The target is an SCP2 domain-containing protein from bacteria, possibly one domain of a longer chain: MNLFDQLEGLSERMQKTLIANNLRTLKNDIENEVAGGALDNLLYLLLKAMSLLFVVNKDYRKNIKDFTASYAICSRDKKIDVSAVFKKVNVLFAQQDGMKAMDSLVENPTTTVTFKDGKAMADFLLSGNTDVIAGMLNNQLSVSGNLNYLFKFIYLLWLIPELLGINDFKELLKDHA
The binder is a 71-residue helical minibinder, and the first reference was this sequence: MISKKELLKIFKELMKKKFKPGDLESMIVMVKYLAKMYYKRMSEEQLIKLLKQLYPEVSEETIIEAIKEAK

Predicted starting complex, target first:
Amino acid sequence: MNLFDQLEGLSERMQKTLIANNLRTLKNDIENEVAGGALDNLLYLLLKAMSLLFVVNKDYRKNIKDFTASYAICSRDKKIDVSAVFKKVNVLFAQQDGMKAMDSLVENPTTTVTFKDGKAMADFLLSGNTDVIAGMLNNQLSVSGNLNYLFKFIYLLWLIPELLGINDFKELLKDHA
Amino acid sequence: MISKKELLKIFKELMKKKFKPGDLESMIVMVKYLAKMYYKRMSEEQLIKLLKQLYPEVSEETIIEAIKEAK
């Protein structure tokens, strides 16, 4: 059961409290995954955090105003299978722009991004490697759909560390060479 | 070649303007940027082919103009 289903029936104050607690847990989980060198689950944790940050942070949410898209993100070693579905969500007794994170691949996505493995995923999504075309030519990733969907997604991910009060991804990930 | 800092600056400016990945203007901005980043790193023929593949809504004429401007 996803968090949005759990919020249904709770007062606005209780929804905000549950979201804040989940974000604190996700921050700790993200830090632990990086410290443990585990990249395979990191993106899913980040997507869950992103989803909740859109609920509680109006400035962050403005980046996805009227944005509808679905992202399927996977790896060739089969260890990463996640989706981000950008659409209106019902939370805090309102419909608002948002995103739902899934630990599976959606059907008929707007874009599919396939990484060689979690190291390539971290390199291009999190560590700031912007040389995506070279990455495609060197078989580190492939993209279906127009490349601007990936660039928007990368930017949204880059904002998460500051919003959660953690170190920048590049600093967090430099021991995973 | 445009540095990583300059690419990040371009992304940030696009995001301030509510970057719409499917908008033709946004695609053309990125085509021009990618042309500047890659025109010295692959043949013009290869770059045109890749940019057409990645941005099929952008005309070949616009892609060629972007590569010309990058030089």

No binding was measured for anything described here; the structures, the contacts and every gain or loss in binding are computed predictions.

The site on the target combines an aromatic, largely helical surface (F151, Y155 and W158, with K152 among them), a greasy patch (I133, M136, L137 and L147), and polar loops and helix ends around T130, D131, N146 and N148. In the starting model, the binder's helix 1 laid L7, L8, F11 and M15 along the aromatic surface. Helix 2 placed M30 and L34 against F151, while Y38 and R41 met D131. L50 and L54 of helix 3 covered the greasy patch, and the F19–P21 loop and Y55 held the polar rim. Each design below carried one mutation relative to the reference, and a mutation was kept only if its design outperformed that reference in silico.

The first design carried P21R, in the loop between helices 1 and 2, and was predicted to bind far more weakly than the reference. P21 had packed on the target's F67, N148, Y149 and K152, and its backbone had hydrogen-bonded to N146. R21 kept no lasting contact, and the neighboring F19 lost its backbone hydrogen bond to K152. Losing the compact, nonpolar proline surface probably contributed. P21 stayed.

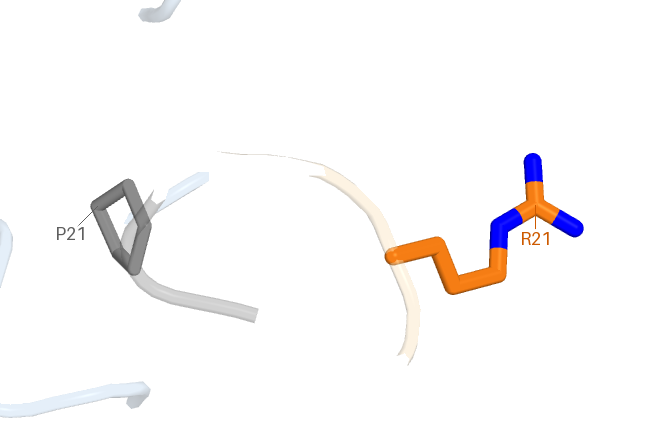
Close-up of P21R, with the old side chain in gray and the new one in orange; target residues are blue in these views, but none lies close enough to be drawn here. Dashes in these pictures mark polar contacts in a single prediction; the text goes by what most predictions agree on, which may be fewer bonds.

L54A, near the end of helix 3, was predicted to strengthen binding, and its design became the reference. L54 had covered the target's I133, M136 and L147. A54 touched only L147, but a hydrogen bond now joined the two backbones there. Nearby, Q46 gained packing on L137 and P56 on N146, while F19 lost its packing on K152. A smaller side chain may have allowed a closer fit, which would explain how less side-chain contact came with a better prediction.

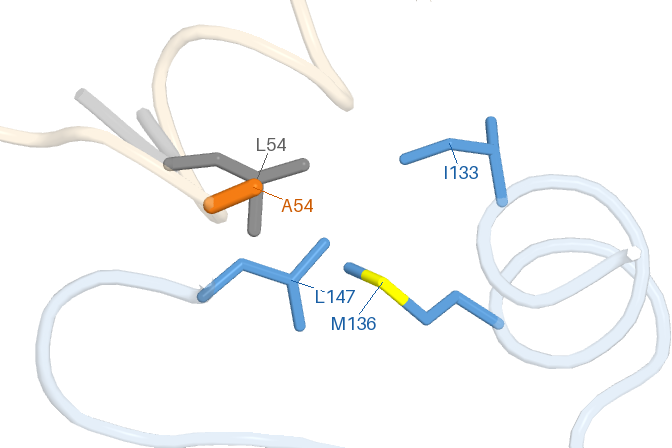
Close-up of L54A beside the target's I133, M136 and L147.

Next came M42L, in the loop after helix 2, and the prediction was essentially unchanged. Both the methionine and the leucine only grazed the target's I133 and L137. Exchanging one nonpolar side chain for another of similar size at the margin of the interface would be expected to matter little. M42 was retained.

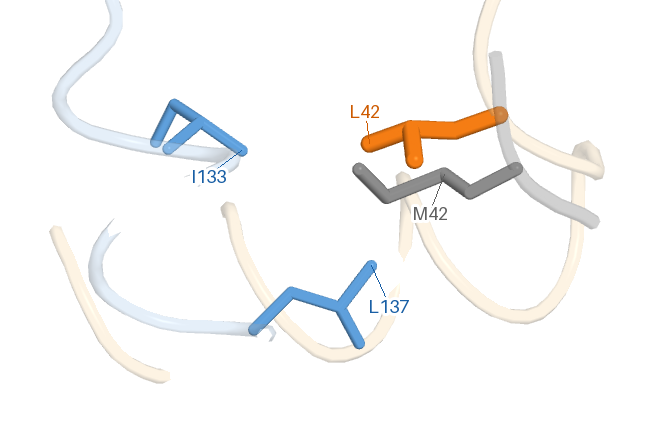
Close-up of M42L near the target's I133 and L137.

M27Q, early in helix 2, also performed on a par with the reference. M27 packed on the target's N146, and so did Q27. Elsewhere K12 gained packing on Y155, while I2 lost a backbone hydrogen bond to T130 and L7 its contact with W158. Glutamine is close to methionine in length, and its polar end is plausibly at ease beside an asparagine. The reference kept M27.

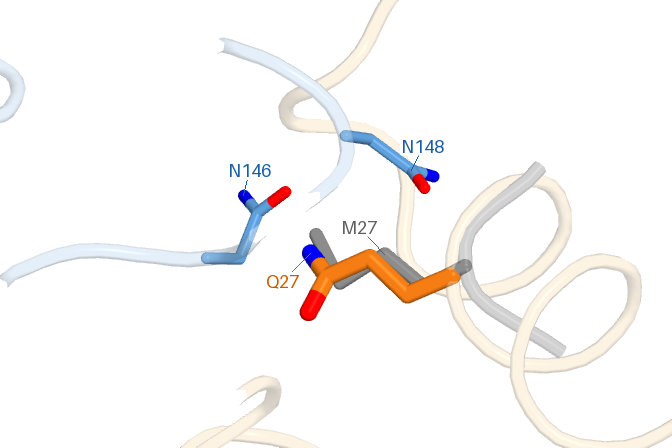
Close-up of M27Q with the target's N146 and N148.

With Y55L, in the loop following helix 3, predicted binding fell dramatically. Y55 had packed on the target's N146, L147 and N148 and hydrogen-bonded to N148. L55 made no lasting contact, and the whole binder settled in a different predicted pose. Leucine's side chain cannot form a hydrogen bond, so losing that anchor is a likely part of the cause. The tyrosine remained.

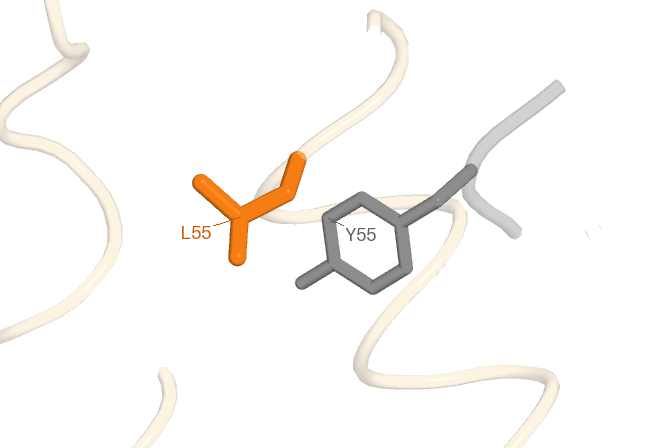
Close-up of Y55L, the old binder laid onto the new pose, with no target residue near enough to be drawn.

M27F returned to the position facing N146, and this design underperformed the reference by a wide margin in silico. Yet F27 still packed on N146, S26 gained a hydrogen bond to N148, and L7 gained contact with F151; the one contact lost was Q46 on L137. These contacts do not account for so large a drop. The bulk of the aromatic ring may be a poor fit here, but that is only a guess. M27 was kept.

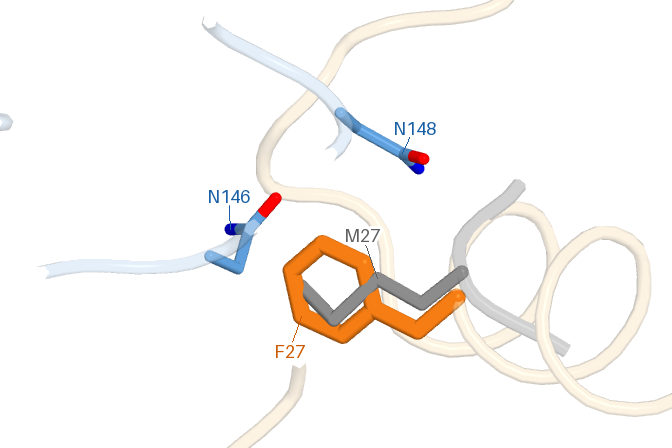
Close-up of M27F with the target's N146 and N148.

L7W, on helix 1, left predicted binding about where it was. L7 had touched the target's T130 and W158; W7 touched F151 and W158. K4 gained packing on G128, but R41 lost its salt bridge with D131 and Y38 a hydrogen bond to the backbone of I133. A larger aromatic surface evidently suited the aromatic neighbors without yielding a net gain, perhaps because of those losses. L7 stayed in place.

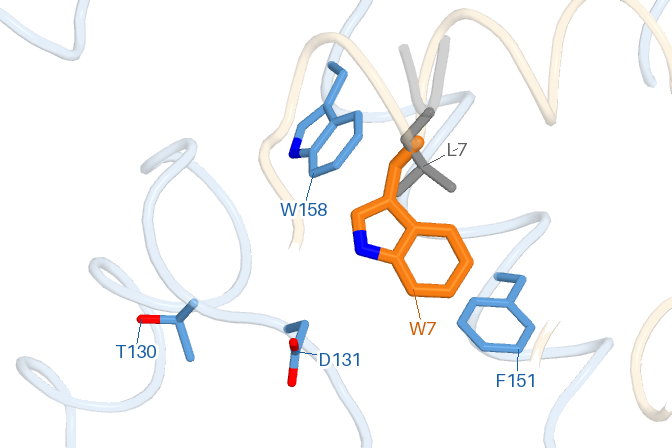
Close-up of L7W with the target's T130, D131, F151 and W158.

P21N was predicted to weaken binding, though less severely than the arginine had. N21 held on to Y149 by packing and a backbone hydrogen bond, but the contacts with F67, N148 and K152 were gone, as was the backbone bond to N146. Like arginine, asparagine is polar and gives up proline's nonpolar surface, which may be what both designs lacked. Proline was retained.

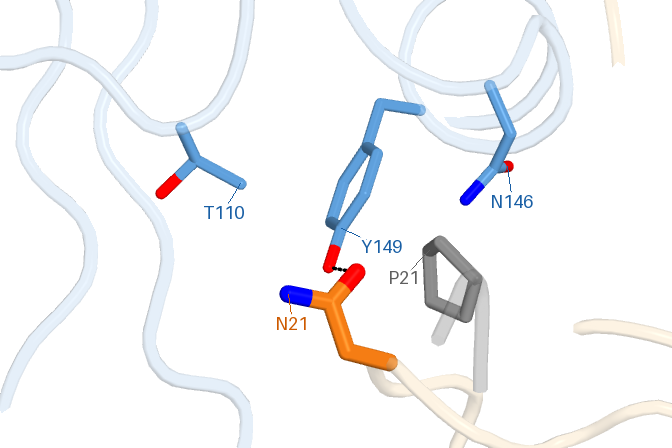
Close-up of P21N, the old binder laid onto the new pose, with the target's T110, N146 and Y149.

R41K, toward the end of helix 2, scarcely moved the prediction. R41 had formed a salt bridge with the target's D131, whereas K41 made no lasting contact. F11 gained packing on K152, while Y38 lost its hydrogen bond to the backbone of I133. Lysine keeps the positive charge near D131, which might soften the loss of the direct bridge. The reference still carried R41.

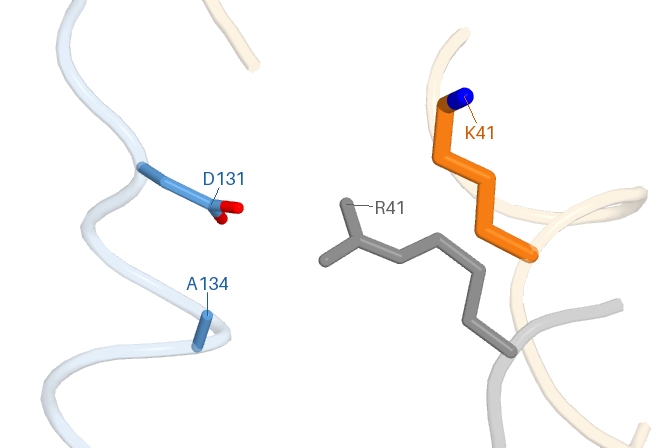
Close-up of R41K with the target's D131 and A134.

F11L, in the middle of helix 1, outperformed the reference in silico and replaced it, so the reference now held both L54A and F11L. F11 and L11 packed on the same target residues, F151 and Y155. The differences lay around them: I2 gained packing on T130, L7 on F151 and K18 on K65. The smaller, nonaromatic leucine may have let the helix settle better against the aromatic surface.

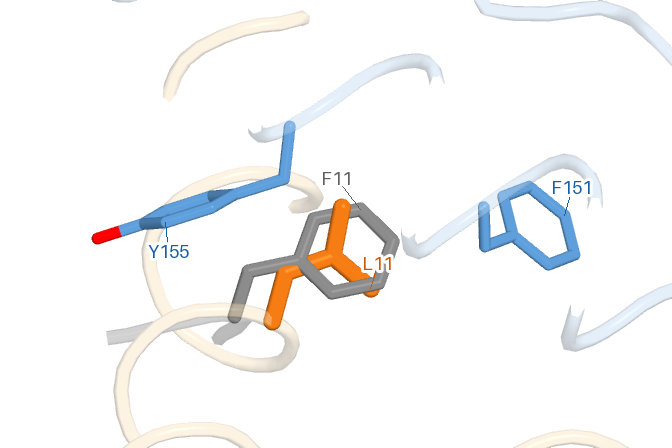
Close-up of F11L between the target's F151 and Y155.

L14M, also on helix 1, made no real difference to the prediction. L14 had no lasting contact with the target, and M14 did no more than brush N148. One nonpolar side chain replaced another away from the main contacts, so a neutral result is unsurprising. L14 was kept.

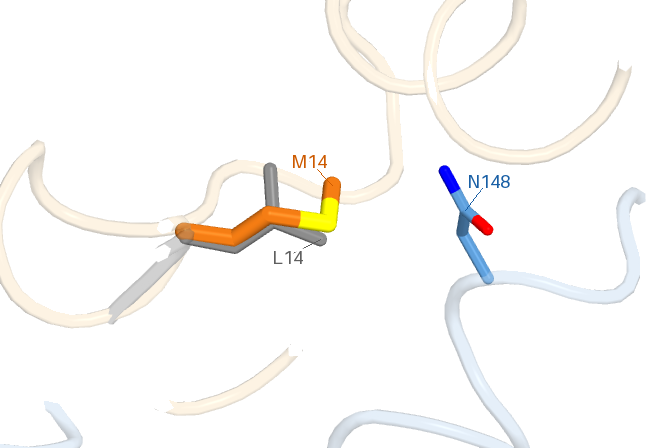
Close-up of L14M near the target's N148.

I2L, at the start of the chain, was likewise predicted to bind about as well as the reference. I2 had packed on the target's T130 and hydrogen-bonded to it through its backbone; L2 had only a marginal touch. That contact therefore seems to contribute little to the prediction. I2 remained.

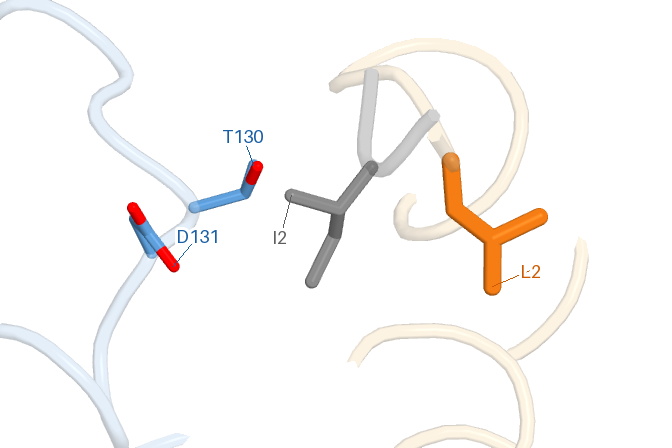
Close-up of I2L with the target's T130 and D131.

M27Q was then tried again, now alongside L11 and A54, and once more the design matched the reference. Q27 packed on N146 as M27 had, and A54 gained contact with M136. The glutamine was tolerated in both settings, in keeping with its similar length and its polar neighbor. Methionine stayed.

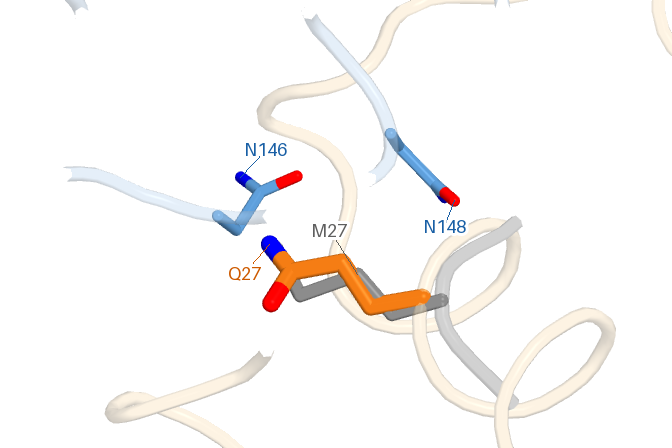
Close-up of M27Q in the later reference, with the target's N146 and N148.

K12L, on helix 1, was predicted to be far weaker than the reference. K12 had packed on the target's Y155; L12 had no lasting contact, and the binder adopted a different predicted pose. The mutation removed a positive charge and added a greasy side chain, but one lost contact does not show why the whole arrangement shifted. K12 was retained.

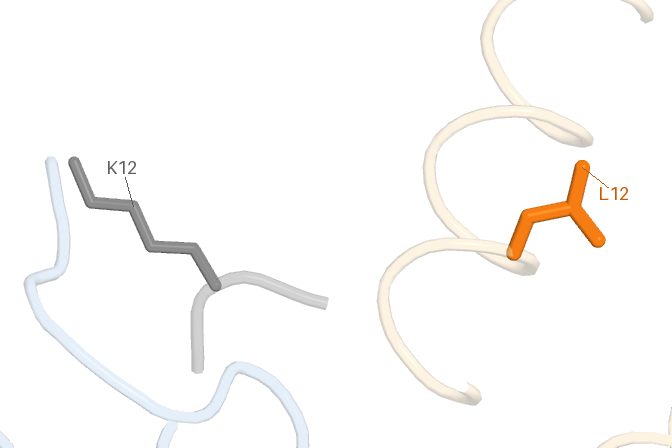
Close-up of K12L, the old binder laid onto the new pose, with no target residue near enough to be drawn.

S26D, at the start of helix 2, came out level with the reference. The backbone hydrogen bond from this position to the target's N148 survived, as it can when only the side chain changes. At a distance, K4 gained a salt bridge with D168, with no clear benefit to the prediction. S26 was kept.

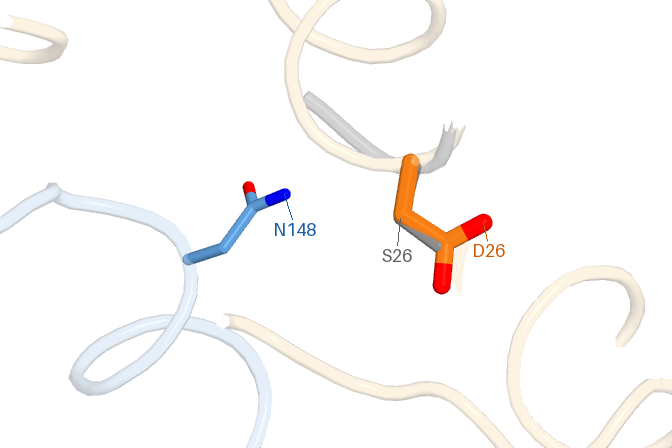
Close-up of S26D with the target's N148.

K4F, near the start of helix 1, also gave no appreciable change. K4 had packed on the target's W158; F4 reached G128 and T130 as well. K12 gained contact with W158, but L7 lost its own contact there and L8 lost Y155. The added aromatic surface may have been offset by those losses. The reference kept K4.

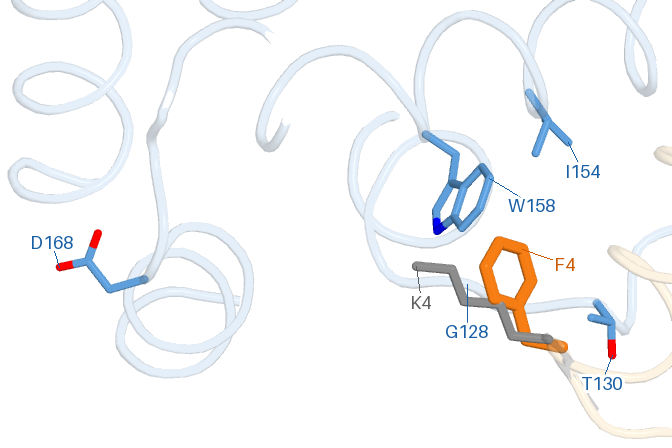
Close-up of K4F with the target's G128, T130, I154, W158 and D168.

The best design overall was therefore the starting sequence with L54A and F11L, predicted to bind far better than the start: MISKKELLKILKELMKKKFKPGDLESMIVMVKYLAKMYYKRMSEEQLIKLLKQAYPEVSEETIIEAIKEAK

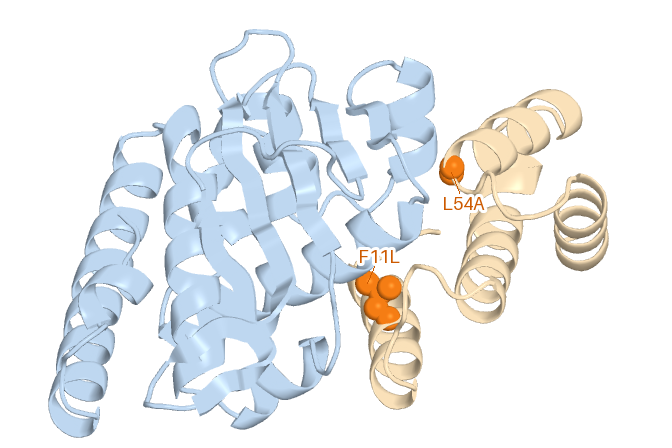
The whole final complex, with the target in pale blue, the binder in pale orange, and the two changed side chains, L11 and A54, as orange spheres.

For this target, the predictions favor a nonpolar helix 1 against F151, Y155 and W158, with leucine rather than phenylalanine at position 11. Position 7 accepts leucine or tryptophan. Position 12 should keep its lysine, since leucine there was predicted to be very costly. At the polar rim, position 21 wants proline rather than arginine or asparagine, and position 55 wants tyrosine, which can both pack and hydrogen-bond beside N146 and N148. Position 27 takes methionine or glutamine but not phenylalanine. Helix 3 does better with a small alanine at position 54, against L147, than with leucine.

Other parts look more forgiving. Lysine can stand in for arginine at position 41 near D131, and the changes tried at positions 2, 4, 14, 26 and 42 had little predicted effect. M30, L34, Y38 and L50 make many of the remaining contacts in the model, with Y38 also hydrogen-bonding to D131, but none of them was varied, so their importance is inferred from contacts alone. The broader caution is that more contact did not reliably mean a better prediction: fit mattered too, and larger or greasier side chains were no safe route to improvement.